Biochemist: The target is a four-helix bundle copper-binding protein from Flavobacteriaceae: MKRKNLIQTLYDCAAHCLNCADKCLTEENLSDMINCIRLDRICASTCIAAANALSVDCPKEDVEKLIAYCEEICSKCGEECAQHENEHCFECAKACKNCAEECSKF

The starting nanobody, numbered sequentially along its chain, is: QVQLVESGGGLVQAGGSLRLSCAASGSVGSIYVAGWYRQAPGKQREVVATSLSKGRTKYADSVKGRFTISRDNDKNTVDLQMNNLKPEDTADYYCRAVLWYSSEDMEPYWGQGTQVTVSS

Backbone model:
């Protein structure tokens, strides 16, 4: 399948973002996690929408702007998560950086 | 073995300037996110400045307008220009960098720190 790698990367990124947002809610200093949680949730929603759209047999022009935005939000989310030392933030940062790179190749 | 090496610390009079430099040695990765942190005696470590991708930066309110973070991705260095220094800027300064080696290989590193003392 031509788009399989990107679709899988997007769903994996969404799962990491949702897990990160959930675990951030349990941190002692929650106020430091608010921006991370918000970006995680936006990034997850965007990645799921992108993966769903790519699963449809459609012309590139129908999805390319969505994939470009997905790259942008994954980059922001990855950078935000990488600023924190929490394990779940670091795992999310890895997934987001990889996802942004795969989106950029589209 | 990757190491972050800080330099540029020292003693300076209030109103003076210092430039801190952080270089990743032994590394073949690239900087993803990097920043300077400081810890004064008896206080918690705090973020001073952060360098993000695409030229984006963040600063602690206490240093805005006085400190400038910059990086050179080709040399894997992160510098902190500190101007108009005040006695309350006295601290150990630490470099932190997250290096990216591949889609699956990302590692955070801390430097050993460099002391900055600002005398009145």
């Amino acid at each position: 399948m031509k788009r399989k790698n990107l679709i899988q990367t997007l769903y994996d990124c969404a799962a990491h973002c949702l897990n990160c947002a959930d675990k951030c809610l349990t941190e002692e200093n929650l106020s430091d996690m608010i921006n991370c949680i918000r970006l995680d949730r936006i990034c997850a929603s965007t990645c799921i929408a992108a993966a769903n759209a790519l699963s449809v047999d459609c012309p590139k022009e129908d999805v390319e702007k969505l994939i470009a935005y997905c790259e942008e939000i994954c980059s922001k989310c990855g950078e935000e998560c990488a600023q924190h030392e929490n394990e779940h933030c670091f795992e999310c940062a890895k997934a987001c950086k990889n996802c942004a790179e795969e989106c950029s190749k589209f | 073995q990757v190491q972050l090496v800080e330099s540029g610390g020292g003693l300076v009079q209030a109103g003076g300037s210092l430039r801190l430099s952080c270089a990743a040695s032994g590394s073949v990765g690239s900087i993803y996110v990097a920043g300077w942190y400081r810890q004064a005696p008896g206080k918690q470590r705090e973020v001073v400045a952060t360098s993000l991708s695409k030229g984006r930066t963040k600063y602690a309110d206490s240093v805005k307008g006085r400190f400038t973070i910059s990086r050179d991705n080709d040399k894997n260095t992160v510098d902190l220009q500190m101007n108009n220094l005040k006695p309350e800027d006295t601290a150990d300064y630490y470099c932190r960098a997250v290096l990216w080696y591949s889609s699956e290989d990302m590692e955070p590193y801390w430097g050993q720190g460099t002391q900055v003392t600002v005398s009145s």

How does it sit?

Structural biologist: Every structure here, and every gain, loss or tie, is a computed estimate rather than a measurement. The binder's CDR1 lies over target G78, E79 and A82. CDR2 forms salt bridges with target E79 and E80, while CDR3 covers target F90, A93, K94 and K97.

Biochemist: Take L52→G/D105→I. In CDR2, L52 rests on target E79 and Q83; in CDR3, D105 has no stable contact. Gain, loss or no change?

Structural biologist: A predicted gain, and this becomes the working design. G52 only grazes target E79, and I105 makes no lasting contact. Binder T50 gains a hydrogen bond to target Q83, and binder R56 meets target K76. Removing leucine may let CDR2 settle closer, but either substitution could be responsible.

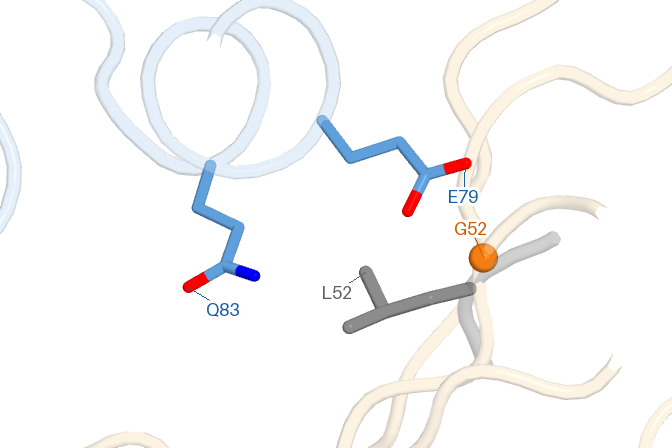
L52→G near target E79 and Q83, with the old side chain gray, the new one orange and target residues blue. The close-ups each come from a single predicted structure, whose polar contacts are dashed; the text follows the consensus of the predictions, so the two can differ.

Biochemist: CDR3's E104 just brushes target K94. Would E104→D hurt binding?

Structural biologist: No real effect is predicted, so the working design stands. The shorter aspartate keeps both the charge and the marginal contact.

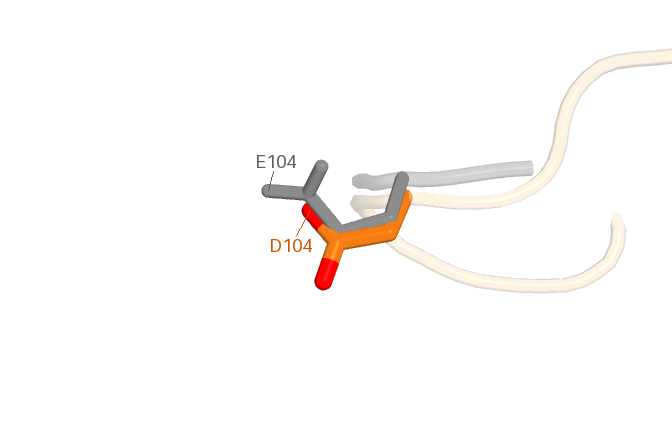
E104→D, with no target residue near enough to draw.

Biochemist: V98 in CDR3 leans on target F90. Should V98→S be avoided?

Structural biologist: Yes, predicted binding drops. Serine hardly reaches target A82 and F90. A small polar group is probably a poor replacement for valine's methyls against an aromatic ring.

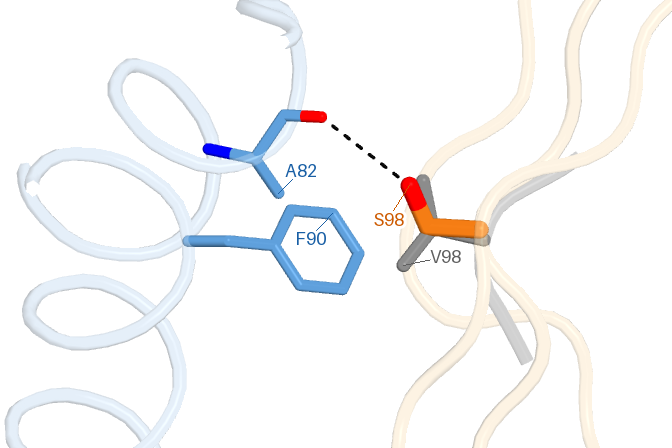
V98→S beside target A82 and F90.

Biochemist: Y32 covers target G78, E79, A82 and K97 and hydrogen-bonds to E79's backbone. In CDR3, E104 skims target K94 and P108 rests on target F90. Is Y32→S/E104→D/P108→L likely to make the binder stickier?

Structural biologist: No, it is predicted to be far less sticky, and no reliable pose emerges. E104→D is neutral alone, so suspicion falls on losing the broad ring at 32, crowding at 108, or both.

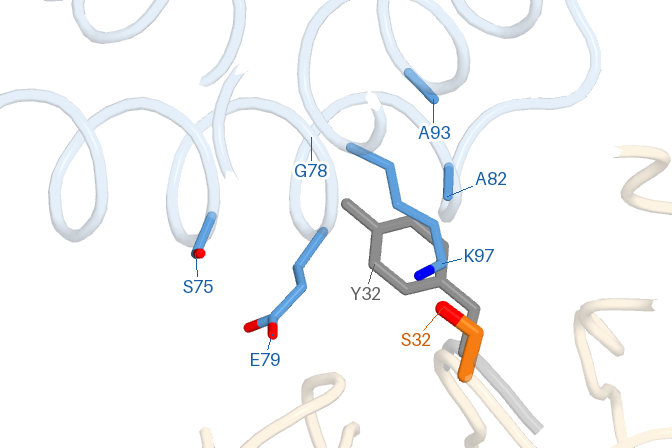
Y32→S, laid onto the earlier design's pose, near target G78, E79, A82 and K97.

Biochemist: V33 contacts target E79 and A82, K58 pairs with target E80, and W100 lies against target K97. How does V33→Y/K58→T/W100→Y affect the bound state?

Structural biologist: Its predicted stability is about the same, so nothing carries forward. Y33 contacts target A82 and Q83, and Y100 still meets target K97. The salt bridge at 58 goes, as do binder T50's contacts with target Q83. However, binder R45 now pairs with target E85, and binder R96 bonds to target H84's backbone. These changes may cancel.

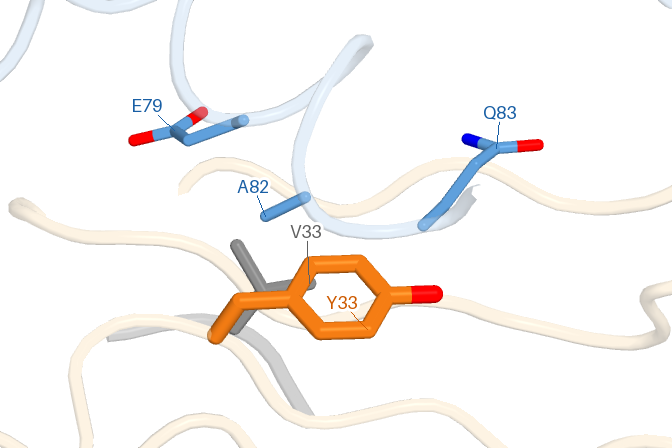
V33→Y beside target E79, A82 and Q83.

Biochemist: P108 sits against target F90. Gain, loss or no change from P108→A?

Structural biologist: A computed gain, making this the working design. Alanine keeps the contact, while binder T50 loses its hold on target Q83 and binder W110 loses a hydrogen bond to target E85. The contacts don't explain the improvement; perhaps replacing proline relaxes the loop's backbone.

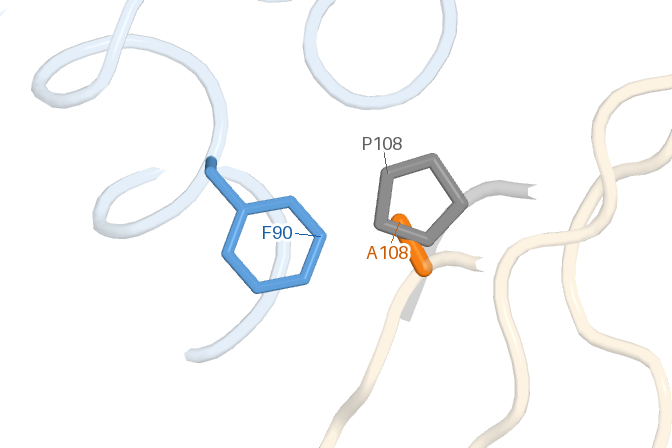
P108→A next to target F90.

Biochemist: With A108 in place, E104 still only brushes target K94. Would E104→D hurt now?

Structural biologist: Again, no real effect is expected, and we keep the glutamate. Aspartate makes the same faint contact, suggesting that length matters little here.

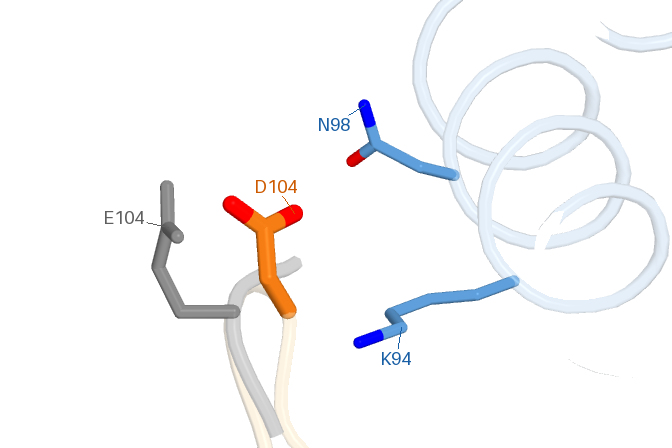
E104→D near target K94 and N98.

Biochemist: In CDR2, T50 grazes target Q83, and S53 hydrogen-bonds to target E79 through both side chain and backbone. Should T50→S/S53→Y be avoided?

Structural biologist: Not necessarily; it is predicted to be neutral, and the working design stays. S50 hydrogen-bonds to target Q83. Y53 keeps the backbone bond and spreads over target S75, E79 and K97, while binder K54 and R56 also reach S75. The added contacts may merely offset the lost serine hydrogen bond.

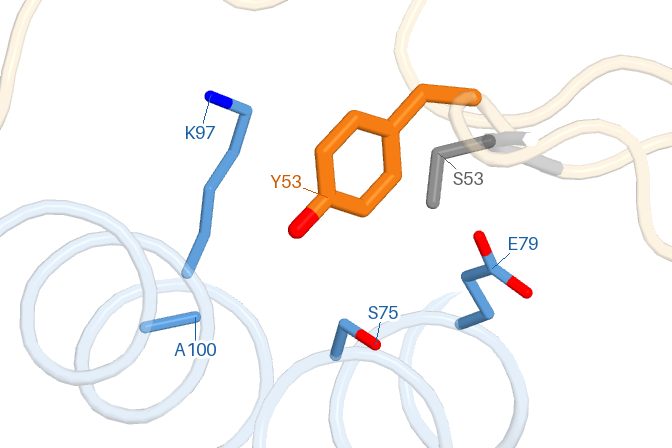
S53→Y among target S75, E79 and K97.

Biochemist: Y32 and S53 both hydrogen-bond to target E79, while R56 forms salt bridges with target E72 and E79 and lies along K76. Is Y32→F/S53→I/R56→L likely to be stickier?

Structural biologist: Predicted binding is about level, so it isn't kept. F32 preserves the ring's packing without the hydrogen bond, and I53 retains the backbone bond. L56 scarcely reaches target E79, and binder V98 slips off target F90. Those polar side-chain bonds appear dispensable here, perhaps because water competes for them.

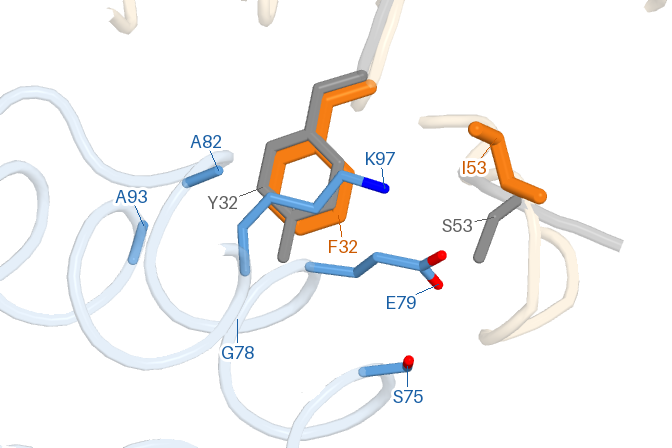
Y32→F/S53→I near target S75, G78, E79, A82 and K97.

Biochemist: In CDR3, R96 hydrogen-bonds to target A82's backbone, and M106 covers target F90, A93 and K94. What does R96→Y/M106→F do to the bound state?

Structural biologist: It is predicted to be destabilised. Yet Y96 keeps the bond and adds contact with target Q83, F106 touches the same residues, and binder W110 regains its bond to target E85. The contacts offer no explanation, though rigid rings might fit less comfortably than flexible chains.

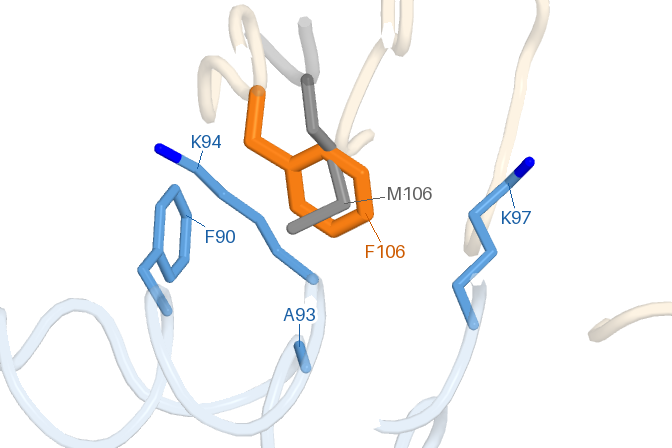
M106→F against target F90, A93, K94 and K97.

Biochemist: S53's hydroxyl bonds to target E79. Gain, loss or no change from S53→R alone?

Structural biologist: A predicted loss. The backbone bond survives, but the hydroxyl's bond is gone and arginine's positive charge lands near target K97. Repulsion is the likely cause, since uncharged tyrosine and isoleucine are tolerated here in combinations.

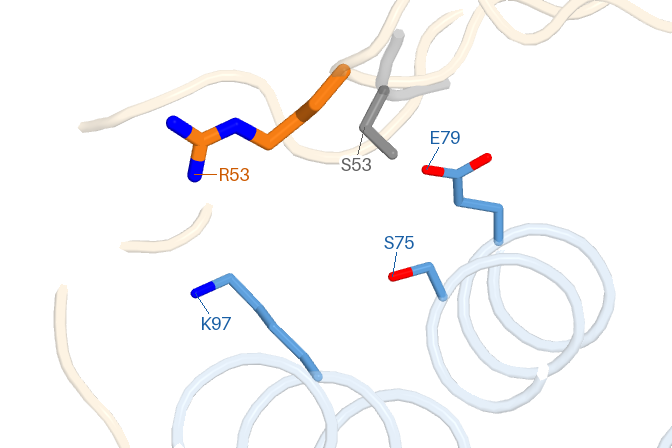
S53→R near target S75, E79 and K97.

Biochemist: R96 bonds to target A82's backbone, V98 rests on target F90, and their CDR3 neighbour E107 skims that ring. Would R96→K/V98→D/E107→F hurt?

Structural biologist: Yes, it is predicted to hurt badly. K96 keeps the bond and F107 stays peripheral, but D98 makes only faint contact with target A82 and F90. A carboxylate beside that nonpolar patch is the likeliest problem, consistent with serine's result, although the other substitutions may contribute.

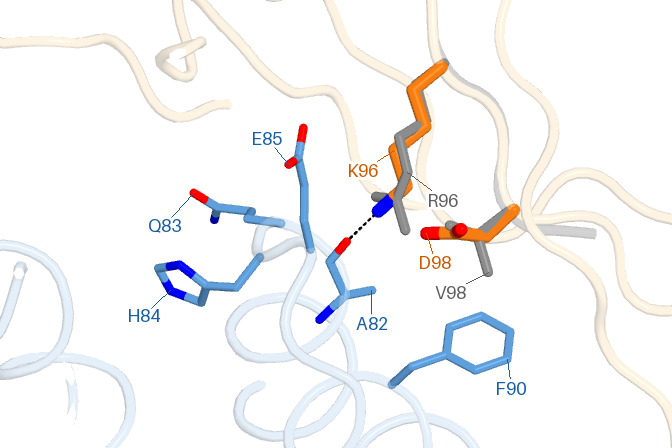
R96→K/V98→D near target A82, Q83, H84, E85 and F90.

Biochemist: Y32's ring spans target G78, E79, A82 and K97. Should Y32→H be avoided?

Structural biologist: Yes, predicted binding falls sharply, and the model finds no convincing pose. Histidine is smaller and more polar. Since phenylalanine is tolerated, the missing feature is probably a hydrophobic six-membered ring rather than the hydroxyl.

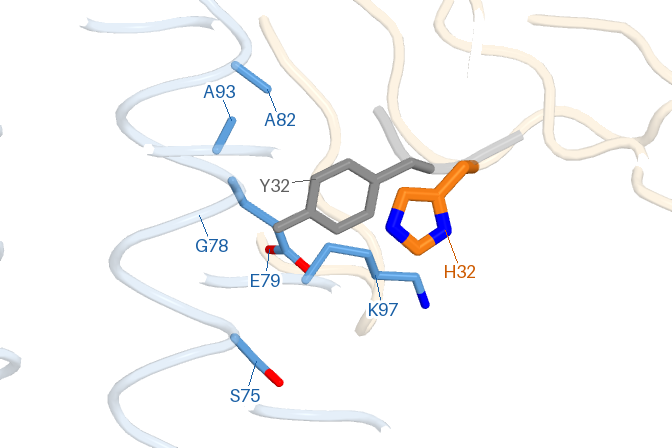
Y32→H, laid onto the earlier design's pose, near target G78, E79, A82 and K97.

Biochemist: M106 stretches across target F90, A93 and K94. Is M106→S likely to be stickier?

Structural biologist: No, it is expected to be less sticky. Serine only grazes target F90, and binder A108 loses that contact too. Binder I105 now meets target K94, but apparently cannot replace methionine's nonpolar coverage.

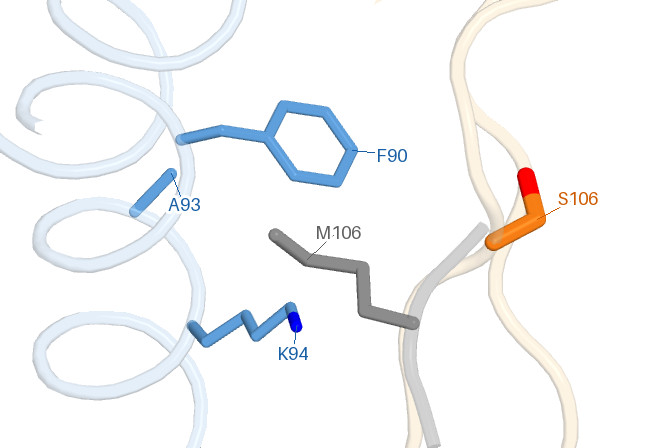
M106→S beside target F90, A93 and K94.

Biochemist: Y32 and R96 bond to the target backbone at E79 and A82, respectively, and E104 brushes target K94. How would you characterise the bound state with Y32→W/R96→S/E104→L?

Structural biologist: Destabilised, in the prediction. W32 extends the packing to target A93 but loses the hydrogen bond, S96 has no lasting contact, and L104 stays marginal. Losing arginine's bond or accommodating the larger ring could each be costly; this design cannot separate them.

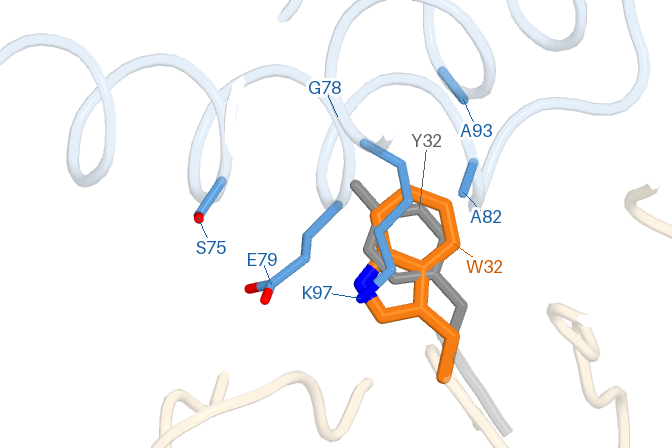
Y32→W near target G78, E79, A82, A93 and K97.

Biochemist: Y32 lies on target G78, E79, A82 and K97. In CDR3, S103 contacts target N98 and E107 skims target F90. Gain, loss or no change from Y32→F/S103→P/E107→L?

Structural biologist: A predicted gain, and it becomes the working design. F32 holds target G78, E79 and K97, though it and binder V33 lose A82. P103 and L107 touch the target only lightly. Binder T50 regains contact with target Q83, and binder W110 its bond to target E85. Proline may steady the loop, and leucine removes a charge near target F90, but no single substitution can be credited.

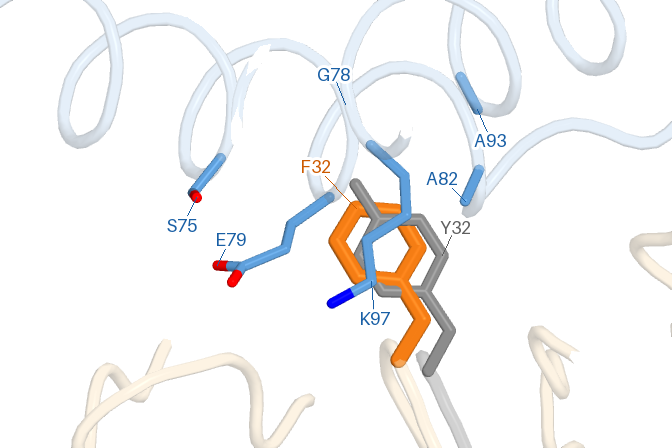
Y32→F near target G78, E79, A82 and K97.

Biochemist: Which design is best overall?

Structural biologist: That one, carrying Y32→F/L52→G/S103→P/D105→I/E107→L/P108→A. It is predicted to bind far better than the starting design, with a confidently modelled interface.

Its sequence is: QVQLVESGGGLVQAGGSLRLSCAASGSVGSIFVAGWYRQAPGKQREVVATSGSKGRTKYADSVKGRFTISRDNDKNTVDLQMNNLKPEDTADYYCRAVLWYSPEIMLAYWGQGTQVTVSS

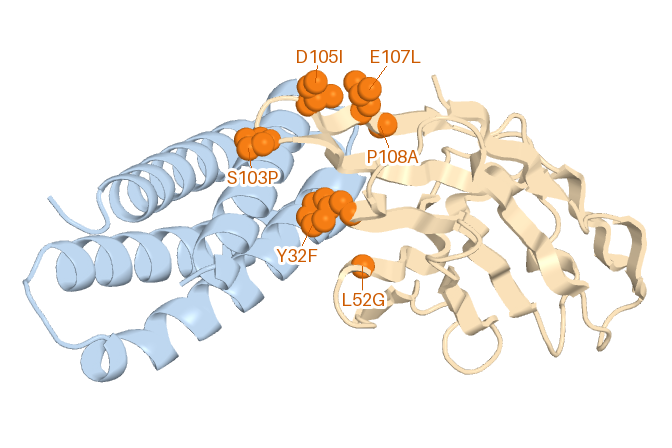
The final complex, with the target pale blue, the binder pale orange and side chains that differ from the start as orange spheres.

Biochemist: So what does this target want from a binder?

Structural biologist: The predictions favor nonpolar cover on two patches. One takes phenylalanine or tyrosine at binder position 32, over target G78, E79 and K97. The other, around target F90, takes valine at 98, methionine at 106 and alanine in preference to proline at 108.

Around these, they favor a backbone hydrogen bond from binder 53 to target E79, and probably arginine at 96, although that is only replaced in combinations. The salt bridges from binder 56 and 58 look negotiable. Glycine at 52, proline at 103, isoleucine at 105 and leucine at 107 have support only as parts of groups.

They argue against small or polar residues at binder positions 32, 98 and 106, and against a positive charge at 53, close to target K97.